# Changing a nanobody against a Roseovarius antitoxin protein

The target is an antitoxin Xre/MbcA/ParS-like toxin-binding domain-containing protein from Roseovarius.

Target sequence: MQNELEYVALIKLIEHTYHNDAEAISRFLERPHVLLNGRSPRDVMDSGSTGANEVRILLERANAGIAI

Starting nanobody, numbered sequentially along the chain: QVQLVESGGGLVQTGGSLRLSCAASGRTSSIASTGWFRQAPGKEREFVSSIRLSDGSTFYANSVKGRFTISRDNAKNTVYLQMNSLKAEDTAVYYCAAALVPGVSLEGGEWVDYWGQGTQVTVSS

Backbone model:
Amino acid sequence: MQNELEYVALIKLIEHTYHNDAEAISRFLERPHVLLNGRSPRDVMDSGSTGANEVRILLERANAGIAI
Amino acid sequence: QVQLVESGGGLVQTGGSLRLSCAASGRTSSIASTGWFRQAPGKEREFVSSIRLSDGSTFYANSVKGRFTISRDNAKNTVYLQMNSLKAEDTAVYYCAAALVPGVSLEGGEWVDYWGQGTQVTVSS
């Protein structure tokens, strides 16, 4: 239950960040990231109880200009 | 939802100049940064230059500083790369790149959301 709420909230954040651009969202989800240890955001957010939170933190830092 | 089309590539002698253009179309108001990468045969694609569209900040790879200048024309949704003092080592396919997320660096390539098709630059003596 808690993990599903975090997962849905993350989907909303991704949609907002990318202006609902489905093509860009798809590329983000599939692209390996060094800050995710070379895993894609999709693999991480689907990989366990903390995965959605890892991807959320990545995006929040990027939007704030501190993840790079 | 965004398309990037490069132009201006070609054959040029060492020491010469070329100007590349990257025209963006579609939902161009979503673009936060535009930049250039290049890939020589047998090598990995490497960052060349970028411009943040909100404030005009520019960034350059050390190998092109002082020779290349990135600029923009917001009215035409076009970004330019002026390449001067060209060397044989500049021979590559040049790709336009765009990122939609503000605040990210293009240098690593992992935040690039859209790529153009590429334009060939060949520098010969």

All structures and binding effects here are computed predictions, not measurements.

## G to V at position 103

Is G to V at position 103 likely to make the binder stickier?

Prediction: No, likely unchanged. In the binder's CDR3 loop, glycine grazes target A62 and G65, while valine rests against A62. Other contacts come and go, apparently canceling out. The starting design remains the parent, the best so far and the base for the next variant.

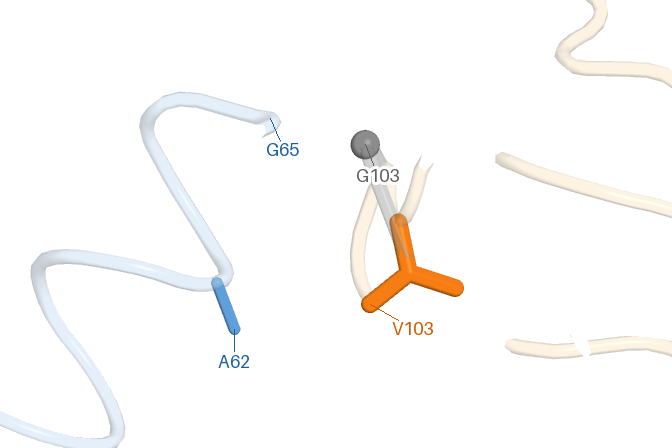
G to V at position 103 near target A62 and G65, with the old side chain gray, the new one orange and target residues blue. In every panel, a dashed line is a polar contact in that particular model; the discussion ignores those that don't recur across predictions.

## E to V at position 110, Y to F at position 114

Is binding lost with E to V at position 110 and Y to F at position 114?

Prediction: Yes, binding declines. In the parent's CDR3, E110 contacts target R31 and H33, and Y114 hydrogen-bonds to target D21. Both changes remove polar groups, but the variant has no reliable placement, and their effects cannot be separated.

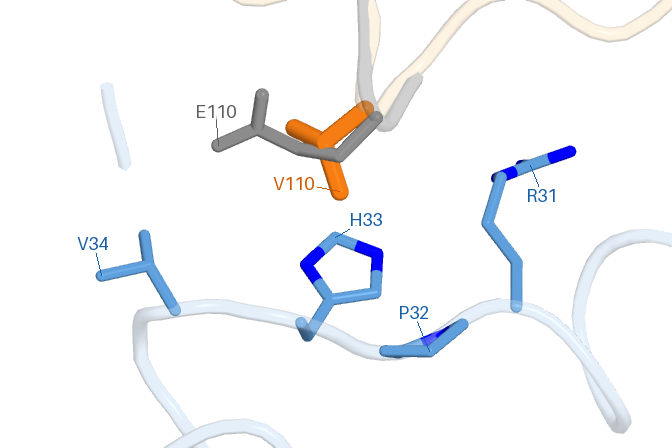
E to V at position 110, overlaid on the parent's pose, with target R31 through V34.

## E to S at position 110

What does E to S at position 110 do to the interaction?

Prediction: It tightens the interaction. Serine keeps the backbone hydrogen bond to target R31 and the packing against H33, so the contacts don't explain the gain. A small polar side chain may simply fit this target loop better. This variant becomes the parent.

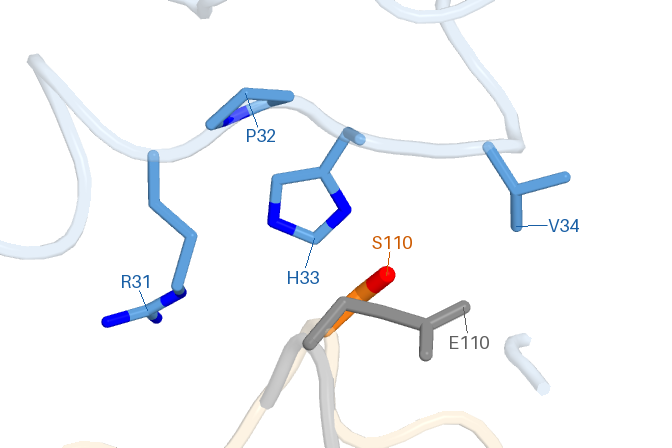
E to S at position 110 beside target R31 through V34.

## G to L at position 108

Is G to L at position 108 likely to make the binder stickier?

Prediction: No, likely much less sticky. This CDR3 glycine makes no consistent target contact, and with leucine the complex cannot be modeled confidently. The change may disturb the loop's shape.

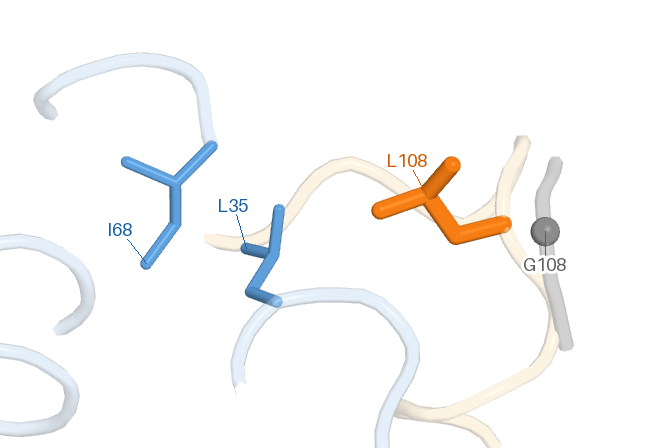
G to L at position 108 near target L35 and I68.

## G to L at position 108, G to E at position 109

Is binding lost with G to L at position 108 and G to E at position 109?

Prediction: No, it's gained, by a wide margin. L108 now nestles against target L35 and I68, a good hydrophobic match. Binder S105 and L106 gain hydrogen bonds to the backbone of I68, and binder P102 meets target N63.

G109 only brushed target R31, and E109 has no lasting contact. Yet leucine alone fared badly, so glutamate may help shape the loop to present it. Both changes enter the parent.

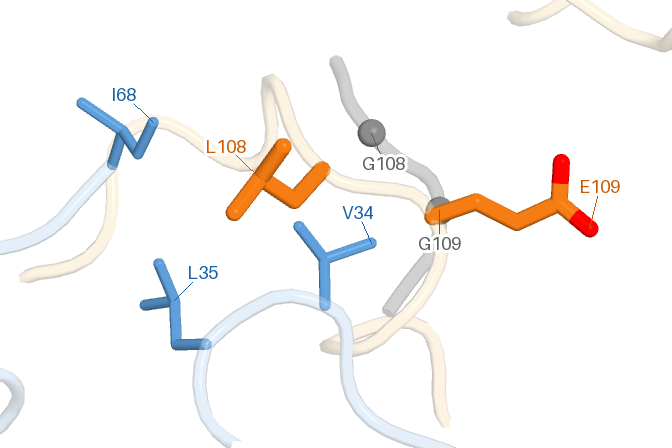
G to L at position 108 and G to E at position 109, with target V34, L35 and I68.

## S to L at position 110, V to W at position 112

What do S to L at position 110 and V to W at position 112 do to the interaction?

Prediction: They loosen it greatly. Both CDR3 positions lose their backbone hydrogen bonds to target R31, and position 110 also loses the bond it makes to target V34 in the current parent. Larger side chains may push the two backbones apart. The parent stays.

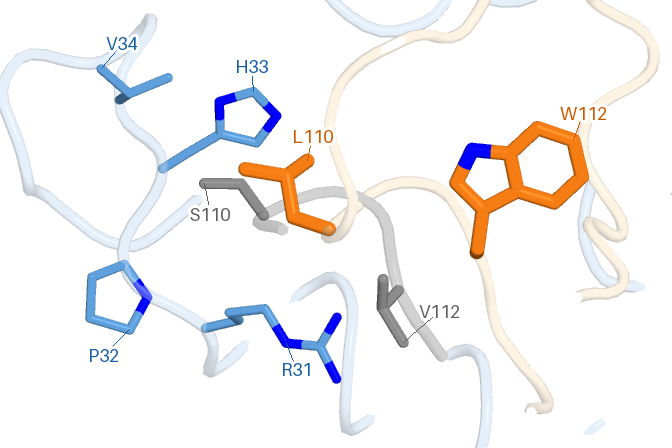
S to L at position 110 and V to W at position 112, beside target R31 through V34.

## W to Y at position 111

Is W to Y at position 111 likely to make the binder stickier?

Prediction: No, likely far less sticky. The CDR3 tryptophan lies against target H33, L58 and A62. The tyrosine variant finds no dependable pose, perhaps because a smaller, more polar ring fills this largely hydrophobic site poorly.

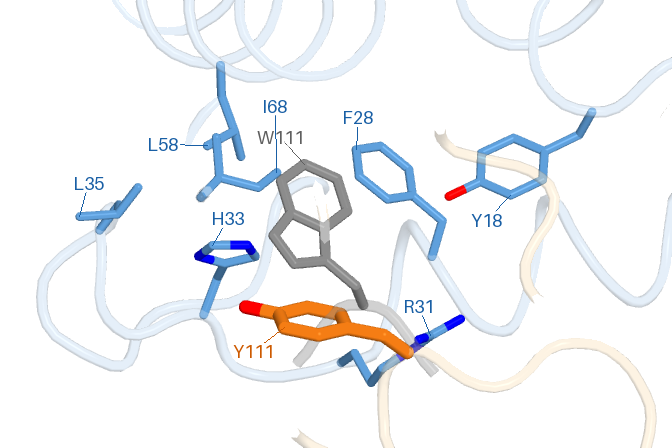
W to Y at position 111 among target residues including F28, H33 and L58.

## S to Y at position 105, D to M at position 113

Is binding lost with S to Y at position 105 and D to M at position 113?

Prediction: Yes, binding declines sharply. In the parent's CDR3, S105 hydrogen-bonds to target I68 and D113 forms a salt bridge with target R31. Methionine cannot pair charges, and tyrosine is much bulkier than serine. The variant's placement is uncertain, and either change could be responsible.

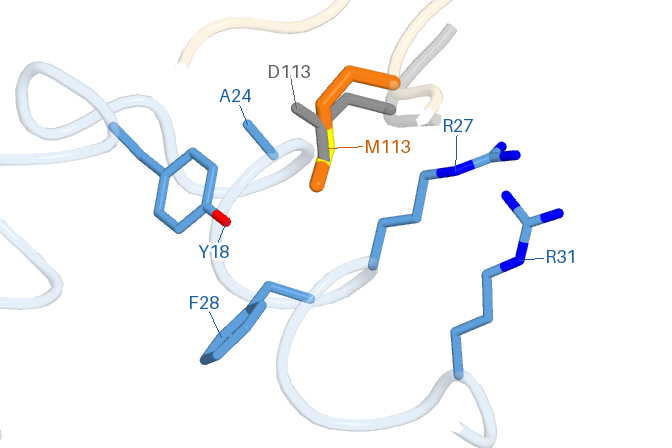
D to M at position 113 near target Y18, A24, R27 and R31.

## D to F at position 113

What does D to F at position 113 do to the interaction?

Prediction: It loosens the interaction severely, leaving no trustworthy pose. Besides its salt bridge, aspartate sits against target Y18 and A24 and makes a backbone hydrogen bond to target R27. A bulky neutral ring probably crowds this spot while depriving R31 of its partner charge.

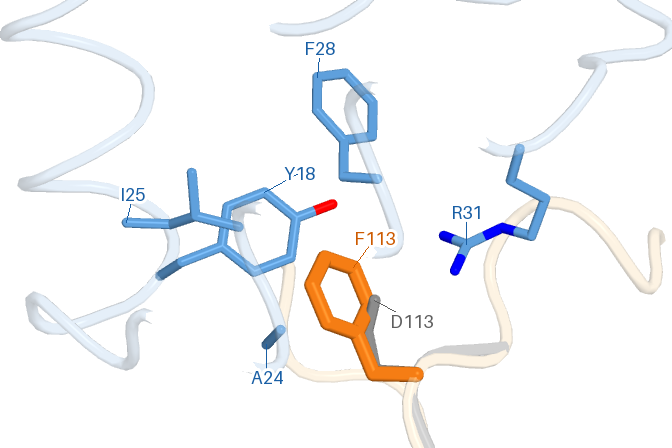
D to F at position 113, overlaid on the parent's pose, with target Y18, A24, F28 and R31.

## S to R at position 105

Is S to R at position 105 likely to make the binder stickier?

Prediction: No, likely much less sticky. Serine's hydrogen bond to the backbone of target I68 disappears, as does that of binder L106, and arginine only skims target G65. A short side chain seems to let the backbones meet.

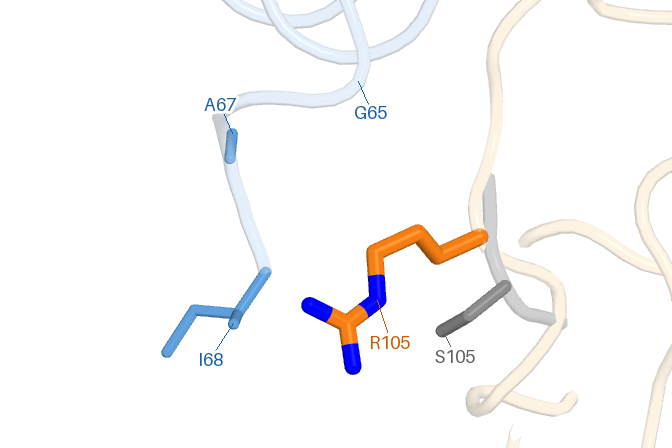
S to R at position 105 near target G65, A67 and I68.

## V to F at position 104

Is binding lost with V to F at position 104?

Prediction: Yes, binding falls steeply. The CDR3 valine rests on target A62, in a helix. With phenylalanine no convincing pose emerges, suggesting too little room for a ring.

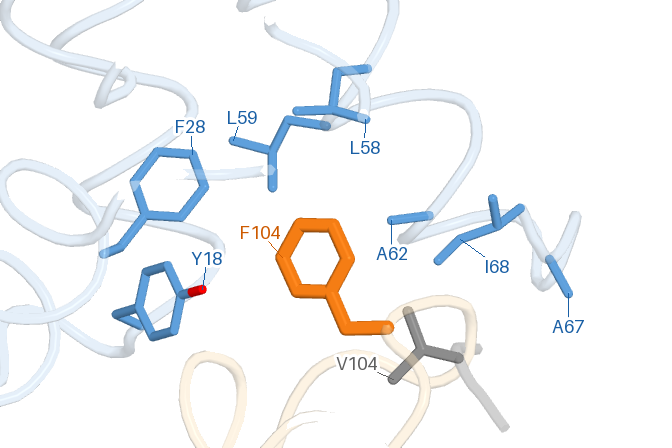
V to F at position 104 near target L58, L59 and A62.

## S to N at position 110

What does S to N at position 110 do to the interaction?

Prediction: It loosens the interaction considerably. Asparagine keeps serine's contacts with target R31, H33 and V34 and adds a hydrogen bond to the backbone of P32. The contacts don't account for the drop, though it fits a preference for a small residue.

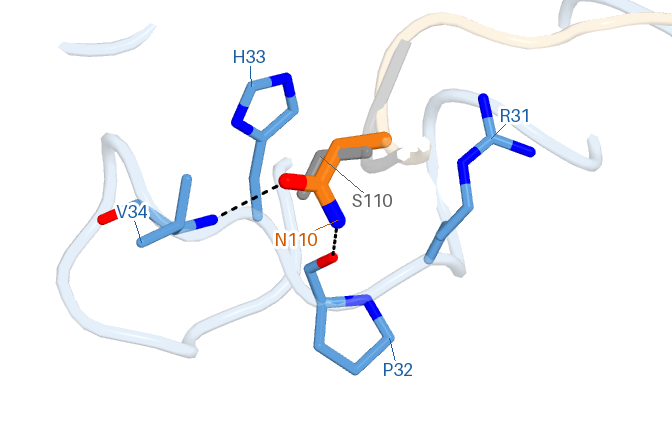
S to N at position 110 beside target R31 through V34.

## L to Y at position 100, Y to D at position 114

Are L to Y at position 100 and Y to D at position 114 likely to make the binder stickier?

Prediction: No, likely less sticky. At CDR3 position 100, tyrosine keeps target Y18 but trades D21 for A24. D114 loses the hydrogen bond to D21 and the packing against target E23 and R27. Its charge may be unwelcome near acidic D21 and E23, though neither change is isolated.

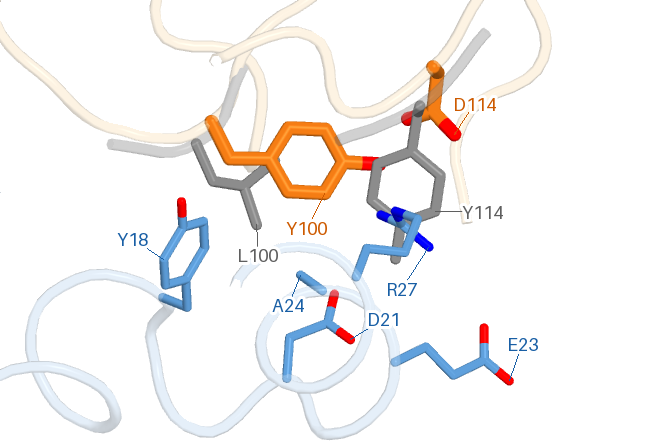
L to Y at position 100 and Y to D at position 114, with target Y18, D21, E23, A24 and R27.

## G to R at position 103, L to F at position 108

Is binding lost with G to R at position 103 and L to F at position 108?

Prediction: Yes, binding declines heavily, and the pose is unresolved. The parent's G103 lies just off target A62, G65 and A67, while L108 fits against L35 and I68. Added bulk at either position could upset this stretch of CDR3.

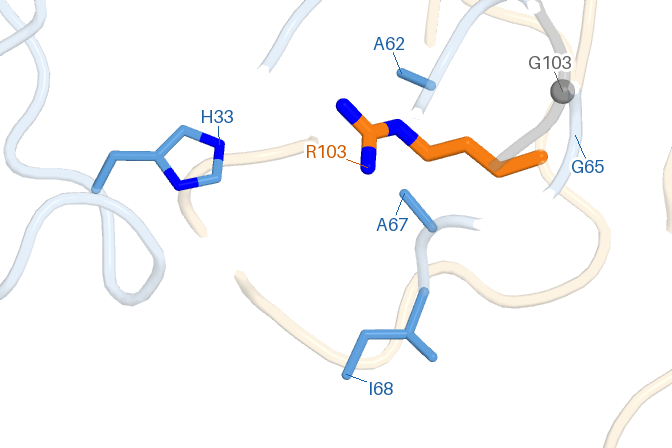
G to R at position 103, overlaid on the parent's pose, near target A62, G65 and A67.

## A to S at position 32, S to E at position 110

What do A to S at position 32 and S to E at position 110 do to the interaction?

Prediction: They loosen it a great deal. Binder position 32, in CDR1, has no regular target contact with either residue. Glutamate at 110 keeps target R31 and H33 but loses the hydrogen bond to V34. That agrees with serine's earlier advantage, although S32 may contribute.

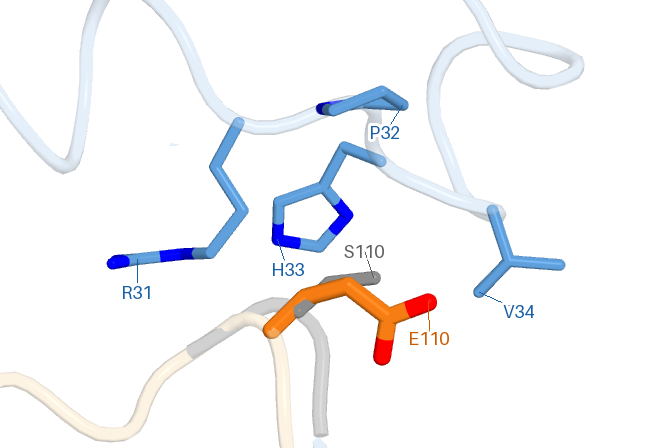
S to E at position 110 beside target R31 through V34.

## R to K at position 27

Is R to K at position 27 likely to make the binder stickier?

Prediction: No, likely unchanged. The binder's CDR1 arginine hydrogen-bonds to the backbone of target H19, which lysine hardly reaches. That bond appears to matter little, and the parent keeps arginine.

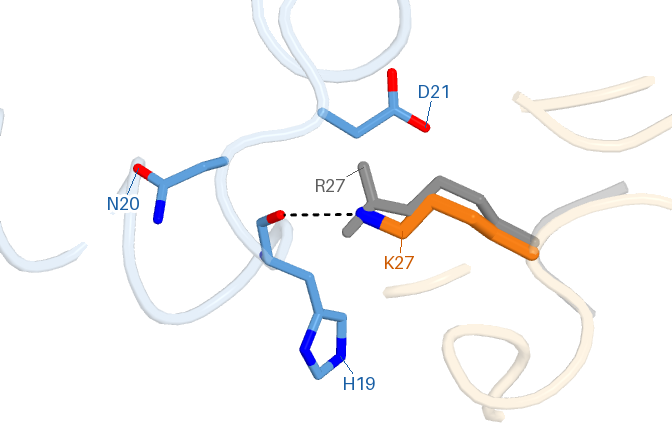
R to K at binder position 27 near target H19, N20 and D21.

## Y to F at position 114

Is binding lost with Y to F at position 114?

Prediction: Yes, binding declines sharply. Removing just a hydroxyl costs the hydrogen bond to target D21, and the ring leaves target E23 and R27. The binder shifts, and its framework Q1 and CDR1 R27 lose contacts too. The hydroxyl probably anchors this side of the interface.

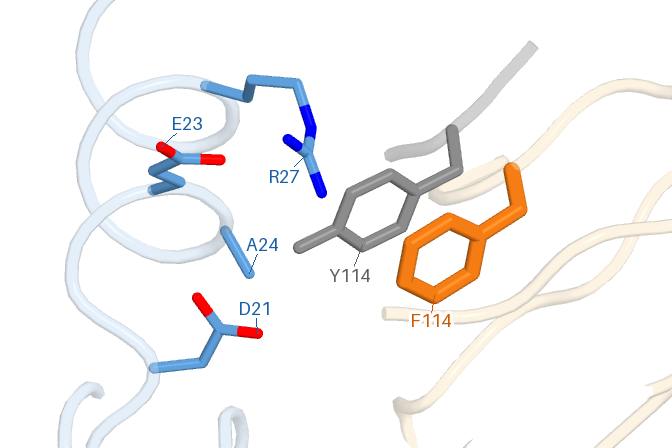
Y to F at position 114 with target D21, E23, A24 and R27.

## G to D at position 103, Y to F at position 114

What do G to D at position 103 and Y to F at position 114 do to the interaction?

Prediction: They loosen it drastically, and no pose is reliable. Aspartate adds charge where glycine skirted target A62, G65 and A67. Losing the Y114 hydroxyl was damaging alone, so aspartate's share is unknown.

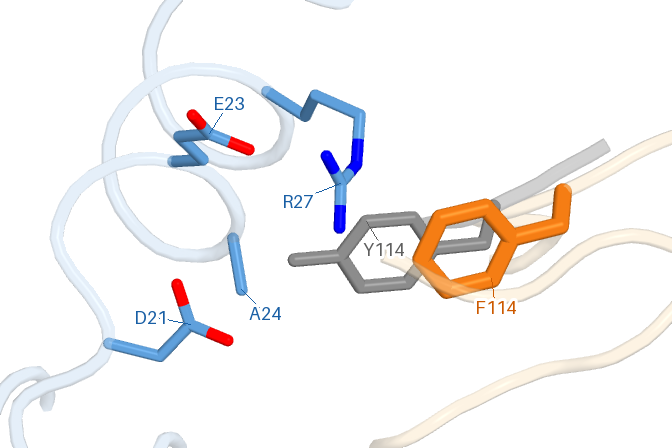
Y to F at position 114, from the paired variant, near target D21, E23, A24 and R27.

## L to W at position 106, S to D at position 110

Are L to W at position 106 and S to D at position 110 likely to make the binder stickier?

Prediction: No, likely far less sticky. D110 retains serine's contacts, but CDR3 position 106 loses its backbone hydrogen bond to target I68. Binder S105 also lets go of I68, and V104 leaves target A62. Tryptophan may dislodge this segment, though aspartate could share the blame.

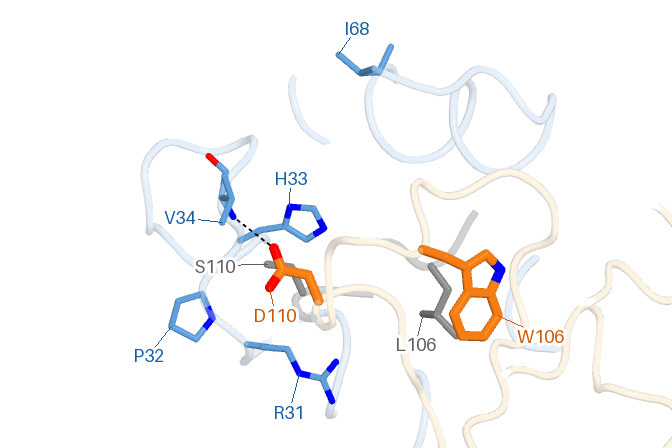
L to W at position 106 and S to D at position 110, with target R31 through V34 and I68.

## What this target wants from a binder

The best design carries G to L at position 108, G to E at position 109 and E to S at position 110. It is predicted to bind far better than the start, with a confidently modeled interface.

Final sequence: QVQLVESGGGLVQTGGSLRLSCAASGRTSSIASTGWFRQAPGKEREFVSSIRLSDGSTFYANSVKGRFTISRDNAKNTVYLQMNSLKAEDTAVYYCAAALVPGVSLELESWVDYWGQGTQVTVSS

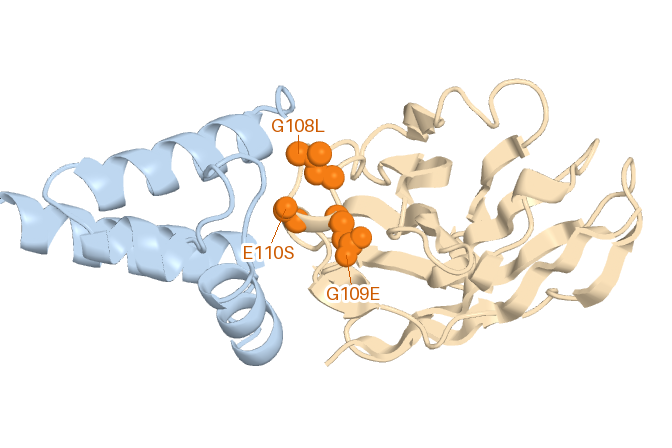
The final complex, with the target pale blue, the binder pale orange and the changed side chains as orange spheres.

The predictions favor an interface carried mainly by CDR3. On the hydrophobic side, they favor a compact V104 against target A62, a broad W111 against H33, L58 and A62, and L108 against L35 and I68, provided E109 accompanies it.

They favor small serines at binder positions 105 and 110, where the loop hydrogen-bonds to the target backbone at I68 and V34. Binder L106 and E107 add backbone bonds to I68. Binder D113 supplies a negative charge for target R31, and Y114 a hydroxyl for target D21.

Valine at binder position 103 and lysine at 27 appear tolerated. The predictions argue against enlarging positions 104, 105 or 110, shrinking W111, or removing the polar groups at 113 and 114.